Redesigning a Two-Helix Minibinder Against a Bacterial ATP-Binding Protein

The binder covers a mostly helical surface of an ATP-binding protein from Bacteria, where nonpolar side chains lie beside a cluster of acidic ones. All structures here are computer models, and every effect on binding is an estimate drawn from them that no experiment has yet tested.

Target sequence: MLDQKRGRYHLNTPSSSENLGQIRDFVGEIARKAGFTEEYVNKIQIAVDEACTNVVQHAYKGMIPKDIDVLVEVNSDKLTVTVSDQGRGFDPHSFPPLDMNAYFANLKRGGLGIYLIHMLMDEVEFMINPGRKNSVRMVKFLHPVESSERKQNQKILLEKSRERKRHAVSE

Starting binder sequence: MSREEREERRRVARNIYNILMEVADALLKKLEKEYRRSKEGGDSEKADKDYAELREKIYSLFGDRLEKRLKIFGEEGRRRRRRR

The two are predicted to dock like this:
């Protein structure tokens, strides 16, 4: 059947904290219509909030705040959110590390918000072009992953119940 | 004003709380693991200082978000209506 939600949705707002709610609602509405569960909608919203917060904080580095550009693309398999700005870009010394464990082991500042994004989204890609366009591309796949996760959790609980299986194994 | 909207907001806040707690727990576990490695690496005083500092940063980061979600963001909706 024709997939009900293929689309490209665009929101451009000033990069200030008061606009984060608008972005959150924008992304949440699209994710909900795409068929994500409420828990997954919330995960997507948290990741996008974190990405936008990074833009807001970065845009204040001695510059007049610029816009946040949010592009949401939906197809039958996934939702992709791209958050972009046109500022000076990331400080090269503050560039998020590719390996969160290595960053954490060296106790460098920053990156904890980036870890949250990576934990909540299925794919994360940073595209940094200082002075032109800086973007974070975040992907969440549309599938009954939450059902599988609940079944996995219930399976773990069943395995705990099966402690008594020690008796049944001797059958 | 609707009761259904209030229930949905509470459910969303609970989801956000659970999500953030799971991530915070994961980060604290990784920090504990790095702390043990640093202690074995020889500079015990530096390891203790780094552990305490980074642990506090993790608490502060996620504590602020939890507080906003459980009190300030939920209260932020009410505060927009009642100002204070």
């Amino acid at each position: 059947m024709l997939d009900q939600k293929r689309g490209r949705y665009h929101l451009n707002t000033p990069s200030s904290s008061e606009n984060l709610g608008q972005i959150r609602d924008f992304v949440g509405e699209i994710a909900r219509k795409a068929g994500f569960t409420e828990e997954y909608v919330n995960k997507i919203q948290i990741a996008v909030d974190e990405a936008c917060t990074n833009v807001v904080q970065h845009a204040y580095k001695g510059m007049i705040p610029k816009d946040i550009d949010v592009l949401v693309e939906v197809n039958s398999d996934k939702l992709t959110v791209t958050v972009s700005d046109q500022g000076r870009g990331f400080d090269p010394h503050s560039f998020p590390p590719l390996d969160m464990n290595a960053y954490f082991a060296n106790l460098k500042r920053g990156g904890l918000g980036i870890y949250l994004i990576h934990m909540l989204m299925d794919e994360v890609e940073f595209m940094i072009n200082p002075g032109r366009k800086n973007s974070v591309r975040m992907v969440k796949f549309l599938h009954p992953v939450e059902s599988s996760e609940r079944k996995q959790n219930q399976k773990i609980l069943l395995e705990k119940s099966r402690e008594r299986k020690r008796h049944a194994v001797s059958e | 004003m609707s009761r259904e909207e209030r229930e949905e907001r509470r459910r969303v806040a609970r989801n956000i709380y659970n999500i953030l707690m799971e991530v915070a727990d994961a980060l604290l576990k990784k920090l504990e693991k790095e702390y043990r490695r640093s202690k074995e690496g020889g500079d015990s005083e530096k390891a203790d200082k780094d552990y305490a500092e980074l642990r506090e940063k993790i608490y502060s980061l996620f504590g602020d978000r939890l507080e906003k979600r459980l009190k300030i963001f939920g209260e932020e909706g009410r505060r927009r209506r009642r100002r204070r």

The nonpolar part of the target surface includes Ile46, Phe104, Leu107, Leu112, Tyr115, Leu116 and Met119; the acidic part includes Glu38, Asp49 and Glu50. The 84-residue binder meets them with two helices. In helix 1, Ile16, Ile19, Leu20, Val23, Leu27 and Leu31 face the target's nonpolar residues. In helix 2, Leu54, Leu61 and Phe62 extend that contact, while Arg65 pairs with target Glu50 and Arg69 with target Asp49. Each trial below alters the parent sequence, meaning the best design so far.

Trial 1 makes the substitution p.Leu20Pro in helix 1. It is predicted to bind far worse, and the parent sequence stands. In the parent, Leu20 rests against target Leu116. With proline, the model no longer gives a reliable placement, so no replacement contact can be read. A likely reason is that proline disrupts the helix that carries this residue.

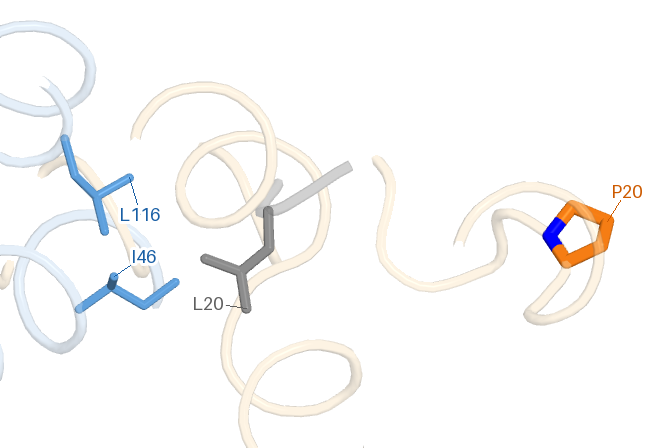
Close-up of p.Leu20Pro laid onto the earlier design's pose, with the old side chain gray, the new one orange and target residues Ile46 and Leu116 blue. In every panel, a dashed line is a polar contact in that particular model; the discussion ignores those that don't recur across predictions.

Trial 2 combines p.Leu54Phe + p.Phe62Leu, both in helix 2. By the score it is on a par with the parent sequence, which is kept. Phe54 holds the same target neighbors as Leu54, Phe104 and Leu107, whereas Leu62 loses the steady contact that Phe62 made with target Leu116. Elsewhere, binder Glu34 now reaches target Phe104, and the side chain of Arg69 hydrogen-bonds to the backbone of target Ile46. These gains may offset the loss at position 62.

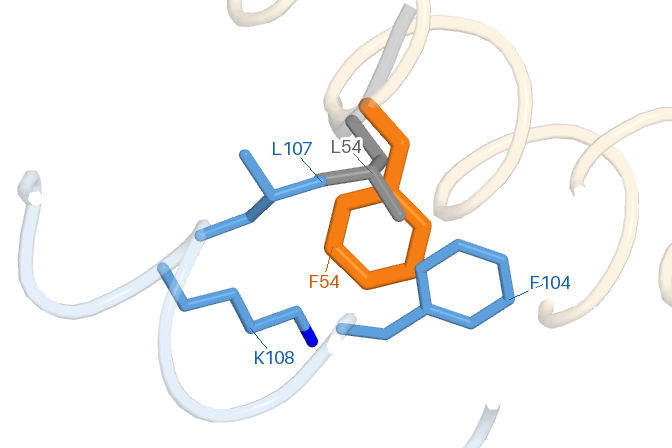
Close-up of p.Leu54Phe, with the old binder laid onto the new pose and target residues Phe104, Leu107 and Lys108 shown.

Trial 3 combines p.Ile19Tyr + p.Leu20Met, neighbors in helix 1. The pair is a far poorer predicted binder, so neither change is carried forward. Ile19 sits among target Asn42, Lys43, Ile46 and Leu120, and Leu20 touches Leu116. Neither new side chain is placed reliably. Tyrosine is much larger than isoleucine and may not fit that site, but the trial cannot separate the two substitutions.

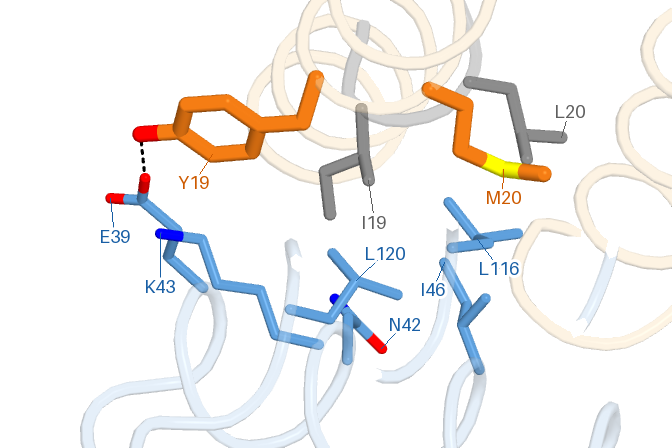
Close-up of p.Ile19Tyr + p.Leu20Met, with target residues Glu39, Asn42, Lys43, Ile46, Leu116 and Leu120 shown.

Trial 4 combines p.Arg11Lys + p.Ile19Val in helix 1. It is predicted to diminish binding, and the parent sequence remains in place. Arg11 has no steady contact with the target to lose, while Ile19 has its four-residue site. The variant's own contacts cannot be read with confidence, and this pair alone does not show which substitution matters.

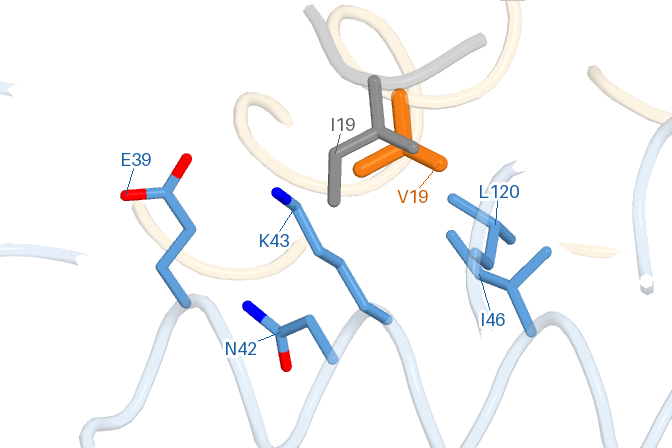
Close-up of p.Ile19Val laid onto the earlier design's pose, with target residues Glu39, Asn42, Lys43, Ile46 and Leu120 shown.

Trial 5 makes p.Ile19Val on its own. It too is inferior by the score, and isoleucine stays. This isolates position 19: the valine is enough to lower the prediction without any change at Arg11. Valine is nonpolar like isoleucine but slightly smaller, so it probably fills the space between target Asn42, Lys43, Ile46 and Leu120 less well, though its modeled placement is again unreliable.

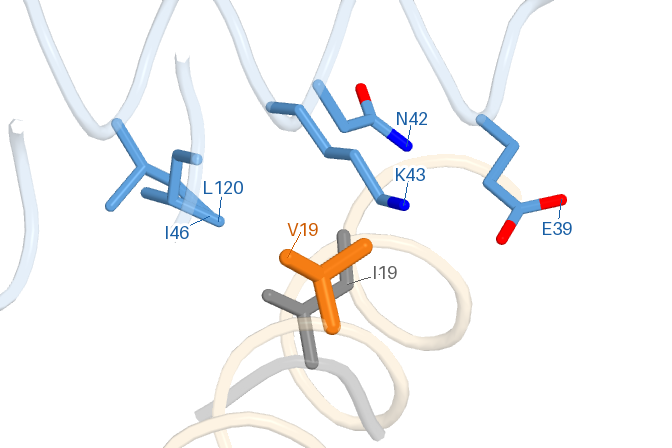
Close-up of p.Ile19Val, with target residues Glu39, Asn42, Lys43, Ile46 and Leu120 shown.

Trial 6 combines p.Leu20Arg + p.Leu27Gln + p.Lys30Arg along helix 1. The triple variant is predicted to bind far worse and is dropped. Before the change, Leu20 lies on target Leu116, Leu27 on Tyr115, and Lys30 only grazes Phe104 and Tyr115. Two nonpolar side chains become polar or charged, which plausibly suits this greasy surface poorly. The new contacts are not reliably modeled, and the three effects remain entangled.

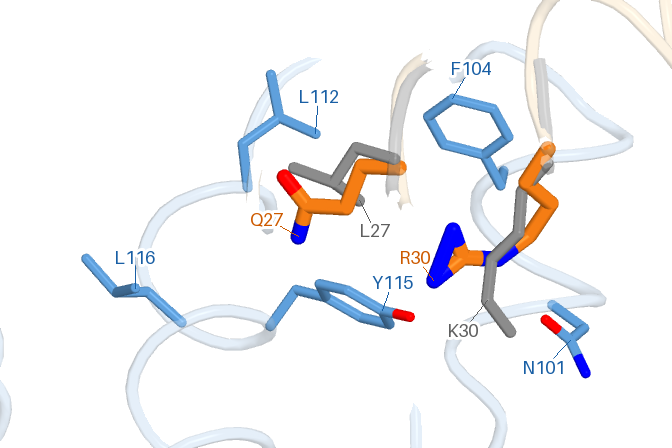
Close-up of p.Leu27Gln + p.Lys30Arg laid onto the earlier design's pose, with target residues Asn101, Phe104, Leu112, Tyr115 and Leu116 shown.

Trial 7 makes p.Ala26His in helix 1. It is predicted to boost binding, and His26 enters the parent sequence. Ala26 has only a faint contact with target Met119; His26 lies firmly against Met119 and adds a hydrogen bond to target Tyr115. The larger, polar ring can probably do both jobs where the small alanine could do neither. Nearby, Val23 now also meets Tyr115.

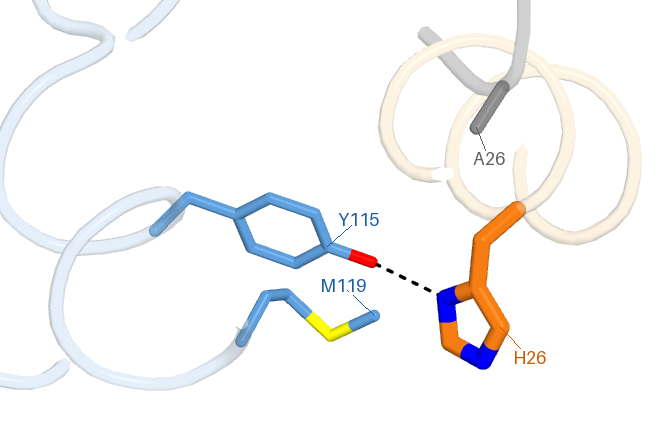
Close-up of p.Ala26His, with target residues Tyr115 and Met119 shown.

Trial 8 combines p.Val23Ala + p.Leu31Met in helix 1. The result is a poorer predicted binder, and both original residues stay. Val23 rests on target Tyr115, Leu116 and Met119, but Ala23 touches them only weakly, as its smaller size would suggest. Met31 trades target Phe104 for Tyr103. The binder also shifts, and the salt bridge between its Asp50 and target Lys108 disappears, so the drop cannot be pinned on either substitution.

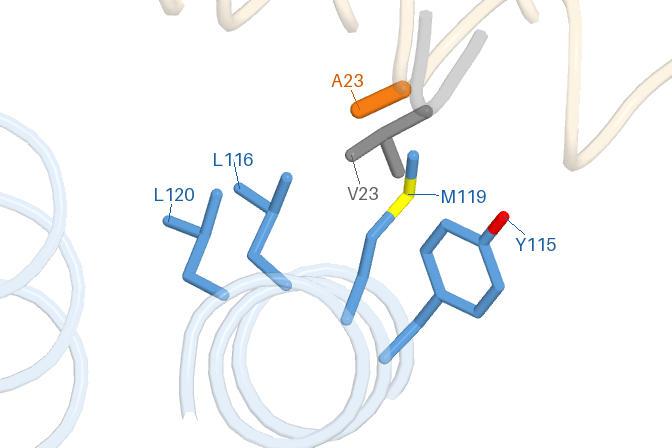
Close-up of p.Val23Ala, with target residues Tyr115, Leu116, Met119 and Leu120 shown.

Trial 9 combines p.Leu54Trp + p.Arg69Lys in helix 2. It is superior by the score, and both changes join the parent sequence. Trp54 keeps the contact with target Phe104 and exchanges Lys108 for Ala105. Lys69 retains the salt bridges to Asp49 and Glu50, though not the closer packing Arg69 had with Ile46 and Asp49. Binder Ile58 also gains contact with Phe104. The broad aromatic ring at 54 may help, but the pair was not split.

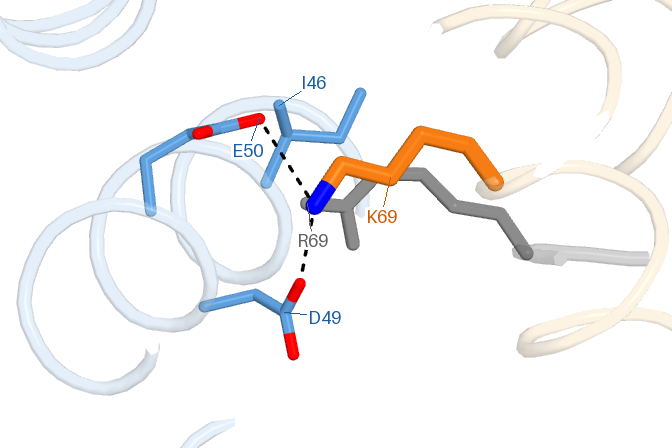
Close-up of p.Arg69Lys, with target residues Ile46, Asp49 and Glu50 shown.

Trial 10 combines p.Phe62Met + p.Arg78Lys in helix 2. It is predicted to bind far worse, so the parent sequence is unchanged. Met62 still meets target Leu112, as Phe62 did, and Arg78 had only slight contact with the target, which Lys78 loses. The clearer losses lie in helix 1: Asn15 gives up its hydrogen bond to target Asn42, and Ile19 leaves Asn42 and Ile46. Why these substitutions would cause that is not evident from the contacts.

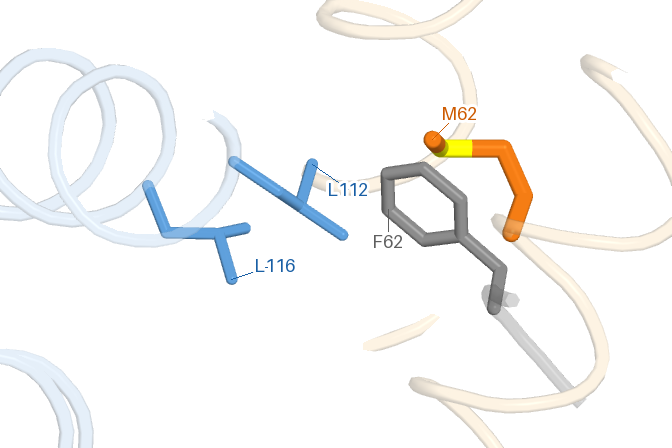
Close-up of p.Phe62Met, with target residues Leu112 and Leu116 shown.

Trial 11 makes p.Ser38Asn near the end of helix 1. The prediction hardly moves, and serine is retained. Neither residue has a steady contact with the target, which probably explains the small effect. The one recorded difference is distant: binder Phe73 loses its contact with target Arg24.

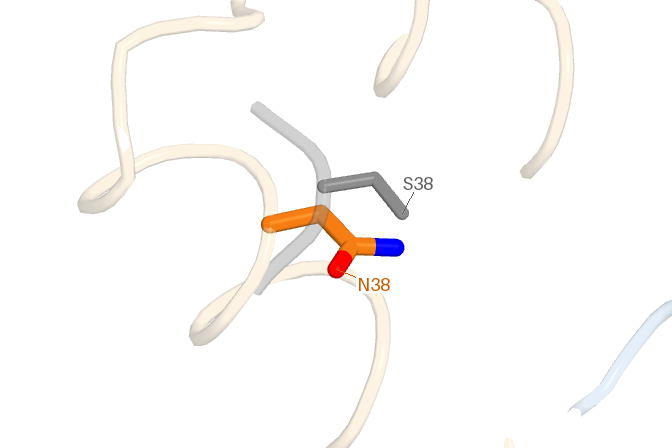
Close-up of p.Ser38Asn, with no target residue close enough to be drawn.

Trial 12 makes p.Ile72Arg in helix 2. It scores about level with the parent sequence, which carries on with isoleucine. Ile72 lies against target Arg24. Arg72 instead forms a salt bridge with target Asp49 and a hydrogen bond to Thr53, while its backbone hydrogen-bonds to Arg24. Leu31, however, loses target Phe104. The new polar contacts may simply balance what is lost.

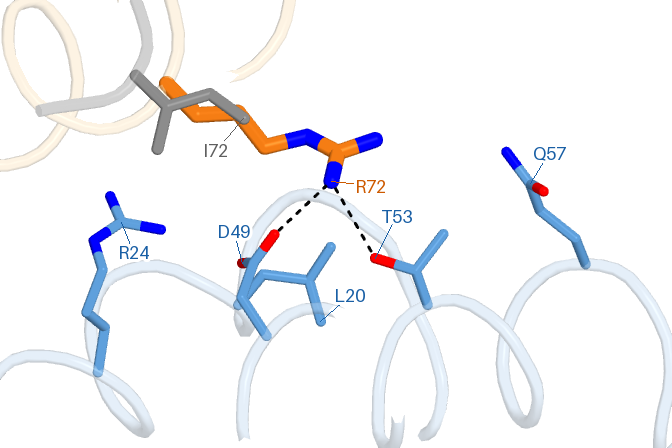
Close-up of p.Ile72Arg, with target residues Leu20, Arg24, Asp49, Thr53 and Gln57 shown.

Trial 13 combines p.Lys30Glu + p.Glu34Gln + p.Ser38Asn in helix 1. The trio is predicted to bind better, and all three become part of the parent sequence. Position 30 keeps only light contact, moving from target Met100 and Tyr103 to Met100 and Phe104. Glu34 lies on Met100, while Gln34 lies on Asn101, which Trp54 now reaches as well. Asn38 remains clear of the target, and its near-neutral result alone makes it an unlikely sole cause. The contacts do not settle how the other two share the gain.

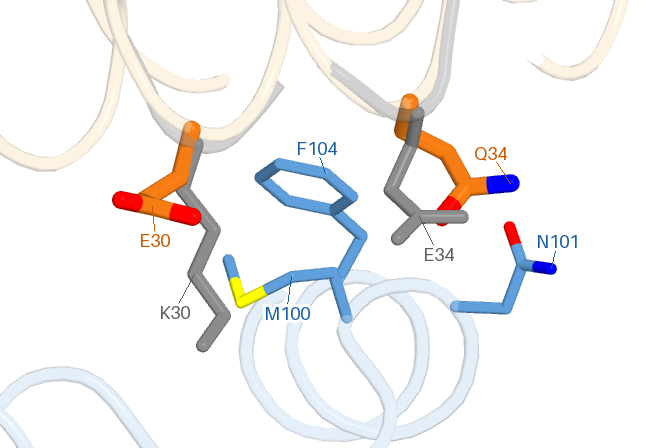
Close-up of p.Glu34Gln + p.Lys30Glu, with the old binder laid onto the new pose and target residues Met100, Asn101 and Phe104 shown.

Trial 14 combines p.Arg11Tyr + p.Phe73Tyr, one in each helix. It is a far poorer predicted binder, and neither tyrosine is kept. Tyr11 gains contact with target Glu38, but Tyr73 has only weak contact with Asn42 and Gln45, where Phe73 rests on Arg24, Gln45 and Ile46. The added polar hydroxyl may suit the spot beside Ile46 less well. Asn15 and Ile16 also lose Asn42, and the two substitutions are not separated.

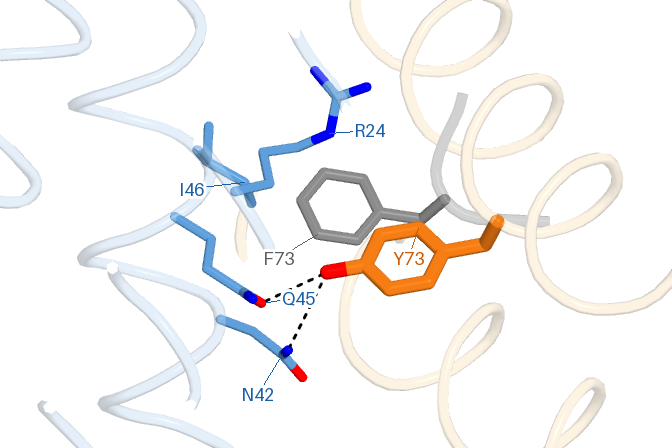
Close-up of p.Phe73Tyr, with target residues Arg24, Asn42, Gln45 and Ile46 shown.

Trial 15 makes p.Leu27Ala in helix 1. It brings no clear predicted change, and leucine remains. Ala27 still meets both target residues that Leu27 does, Phe104 and Tyr115, which may be why the smaller side chain is tolerated. Around it, Glu30 gains Phe104 and Phe62 gains Tyr115, while Trp54 loses Asn101.

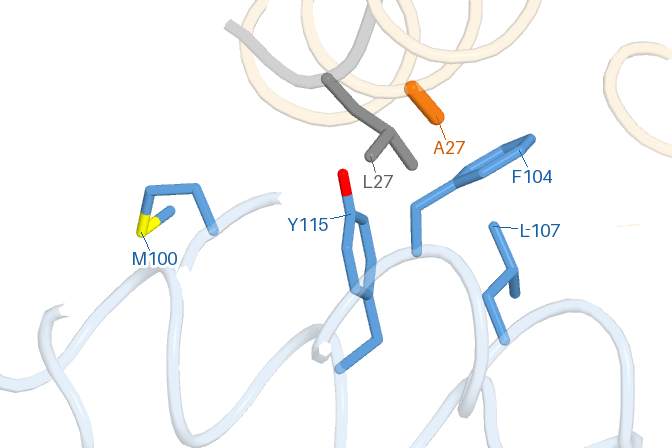
Close-up of p.Leu27Ala, with target residues Met100, Phe104, Leu107 and Tyr115 shown.

Trial 16 makes p.Leu20Arg in helix 1. By the score it is greatly inferior, and Leu20 stays. Arg20 has no steady contact to replace the one between Leu20 and target Leu116, probably because a charged side chain suits that nonpolar neighbor poorly. The binder shifts: Glu22 gains a salt bridge with target Lys43, and the side chain of His26 bonds to the backbone of Met119, but Asn15 loses its contacts with Asn42. The new polar contacts do not make up the difference.

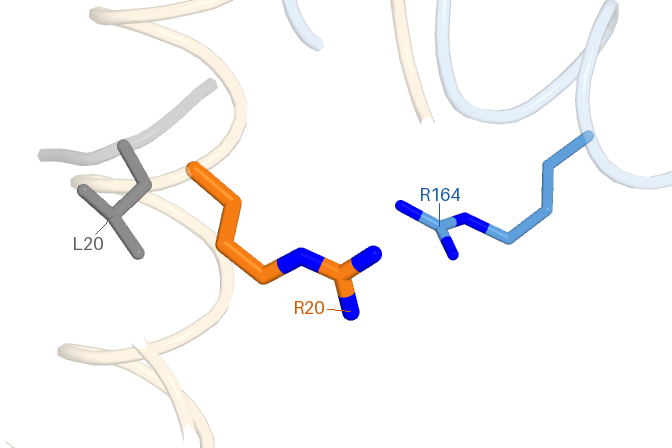
Close-up of p.Leu20Arg, with the old binder laid onto the new pose and target residue Arg164 shown.

The best design is therefore the product of trials 7, 9 and 13, carrying p.Lys30Glu + p.Glu34Gln + p.Ser38Asn + p.Ala26His + p.Leu54Trp + p.Arg69Lys. It is predicted to bind far better than the starting design.

Final binder sequence: MSREEREERRRVARNIYNILMEVADHLLKELEKQYRRNKEGGDSEKADKDYAEWREKIYSLFGDRLEKKLKIFGEEGRRRRRRR

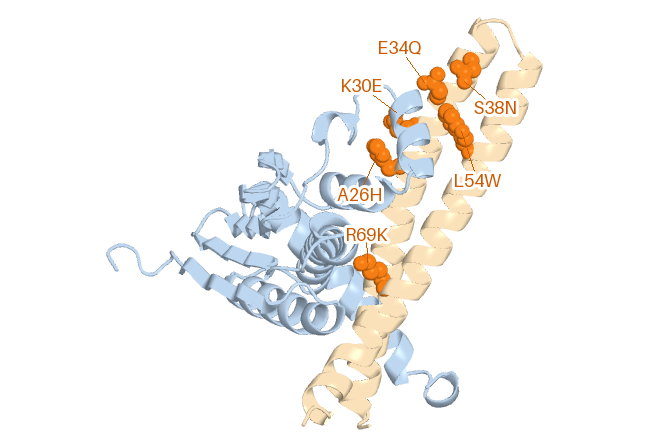
The whole final complex, with the target pale blue, the binder pale orange and the side chains that differ from the start shown as orange spheres.

Taken together, the predictions favor a nonpolar stripe along helix 1. Position 20 wants leucine against target Leu116; proline and arginine are each strongly disfavored there on their own. Position 19 wants isoleucine, since even valine alone lowers the prediction. Position 26 favors histidine, which reaches Tyr115 and Met119. Position 27 tolerates alanine, so its full leucine side chain seems less critical. Keeping Val23 and Leu31 is the cautious choice, as they were changed only together.

In helix 2, the predictions favor tryptophan at 54 near Phe104 and a positive charge at 69 facing Asp49 and Glu50, though these arrived as a pair. Arg65, also paired with Glu50, was never varied. Position 72 accepts isoleucine or arginine. Phenylalanine looks the safer choice at 62 and 73, with the doubt that their unfavorable variants carried second changes. Glu30 and Gln34 are favored only as part of their trio, and position 38 matters little by itself. What to avoid, on these predictions, is proline or charge at 20, and trimming at 19.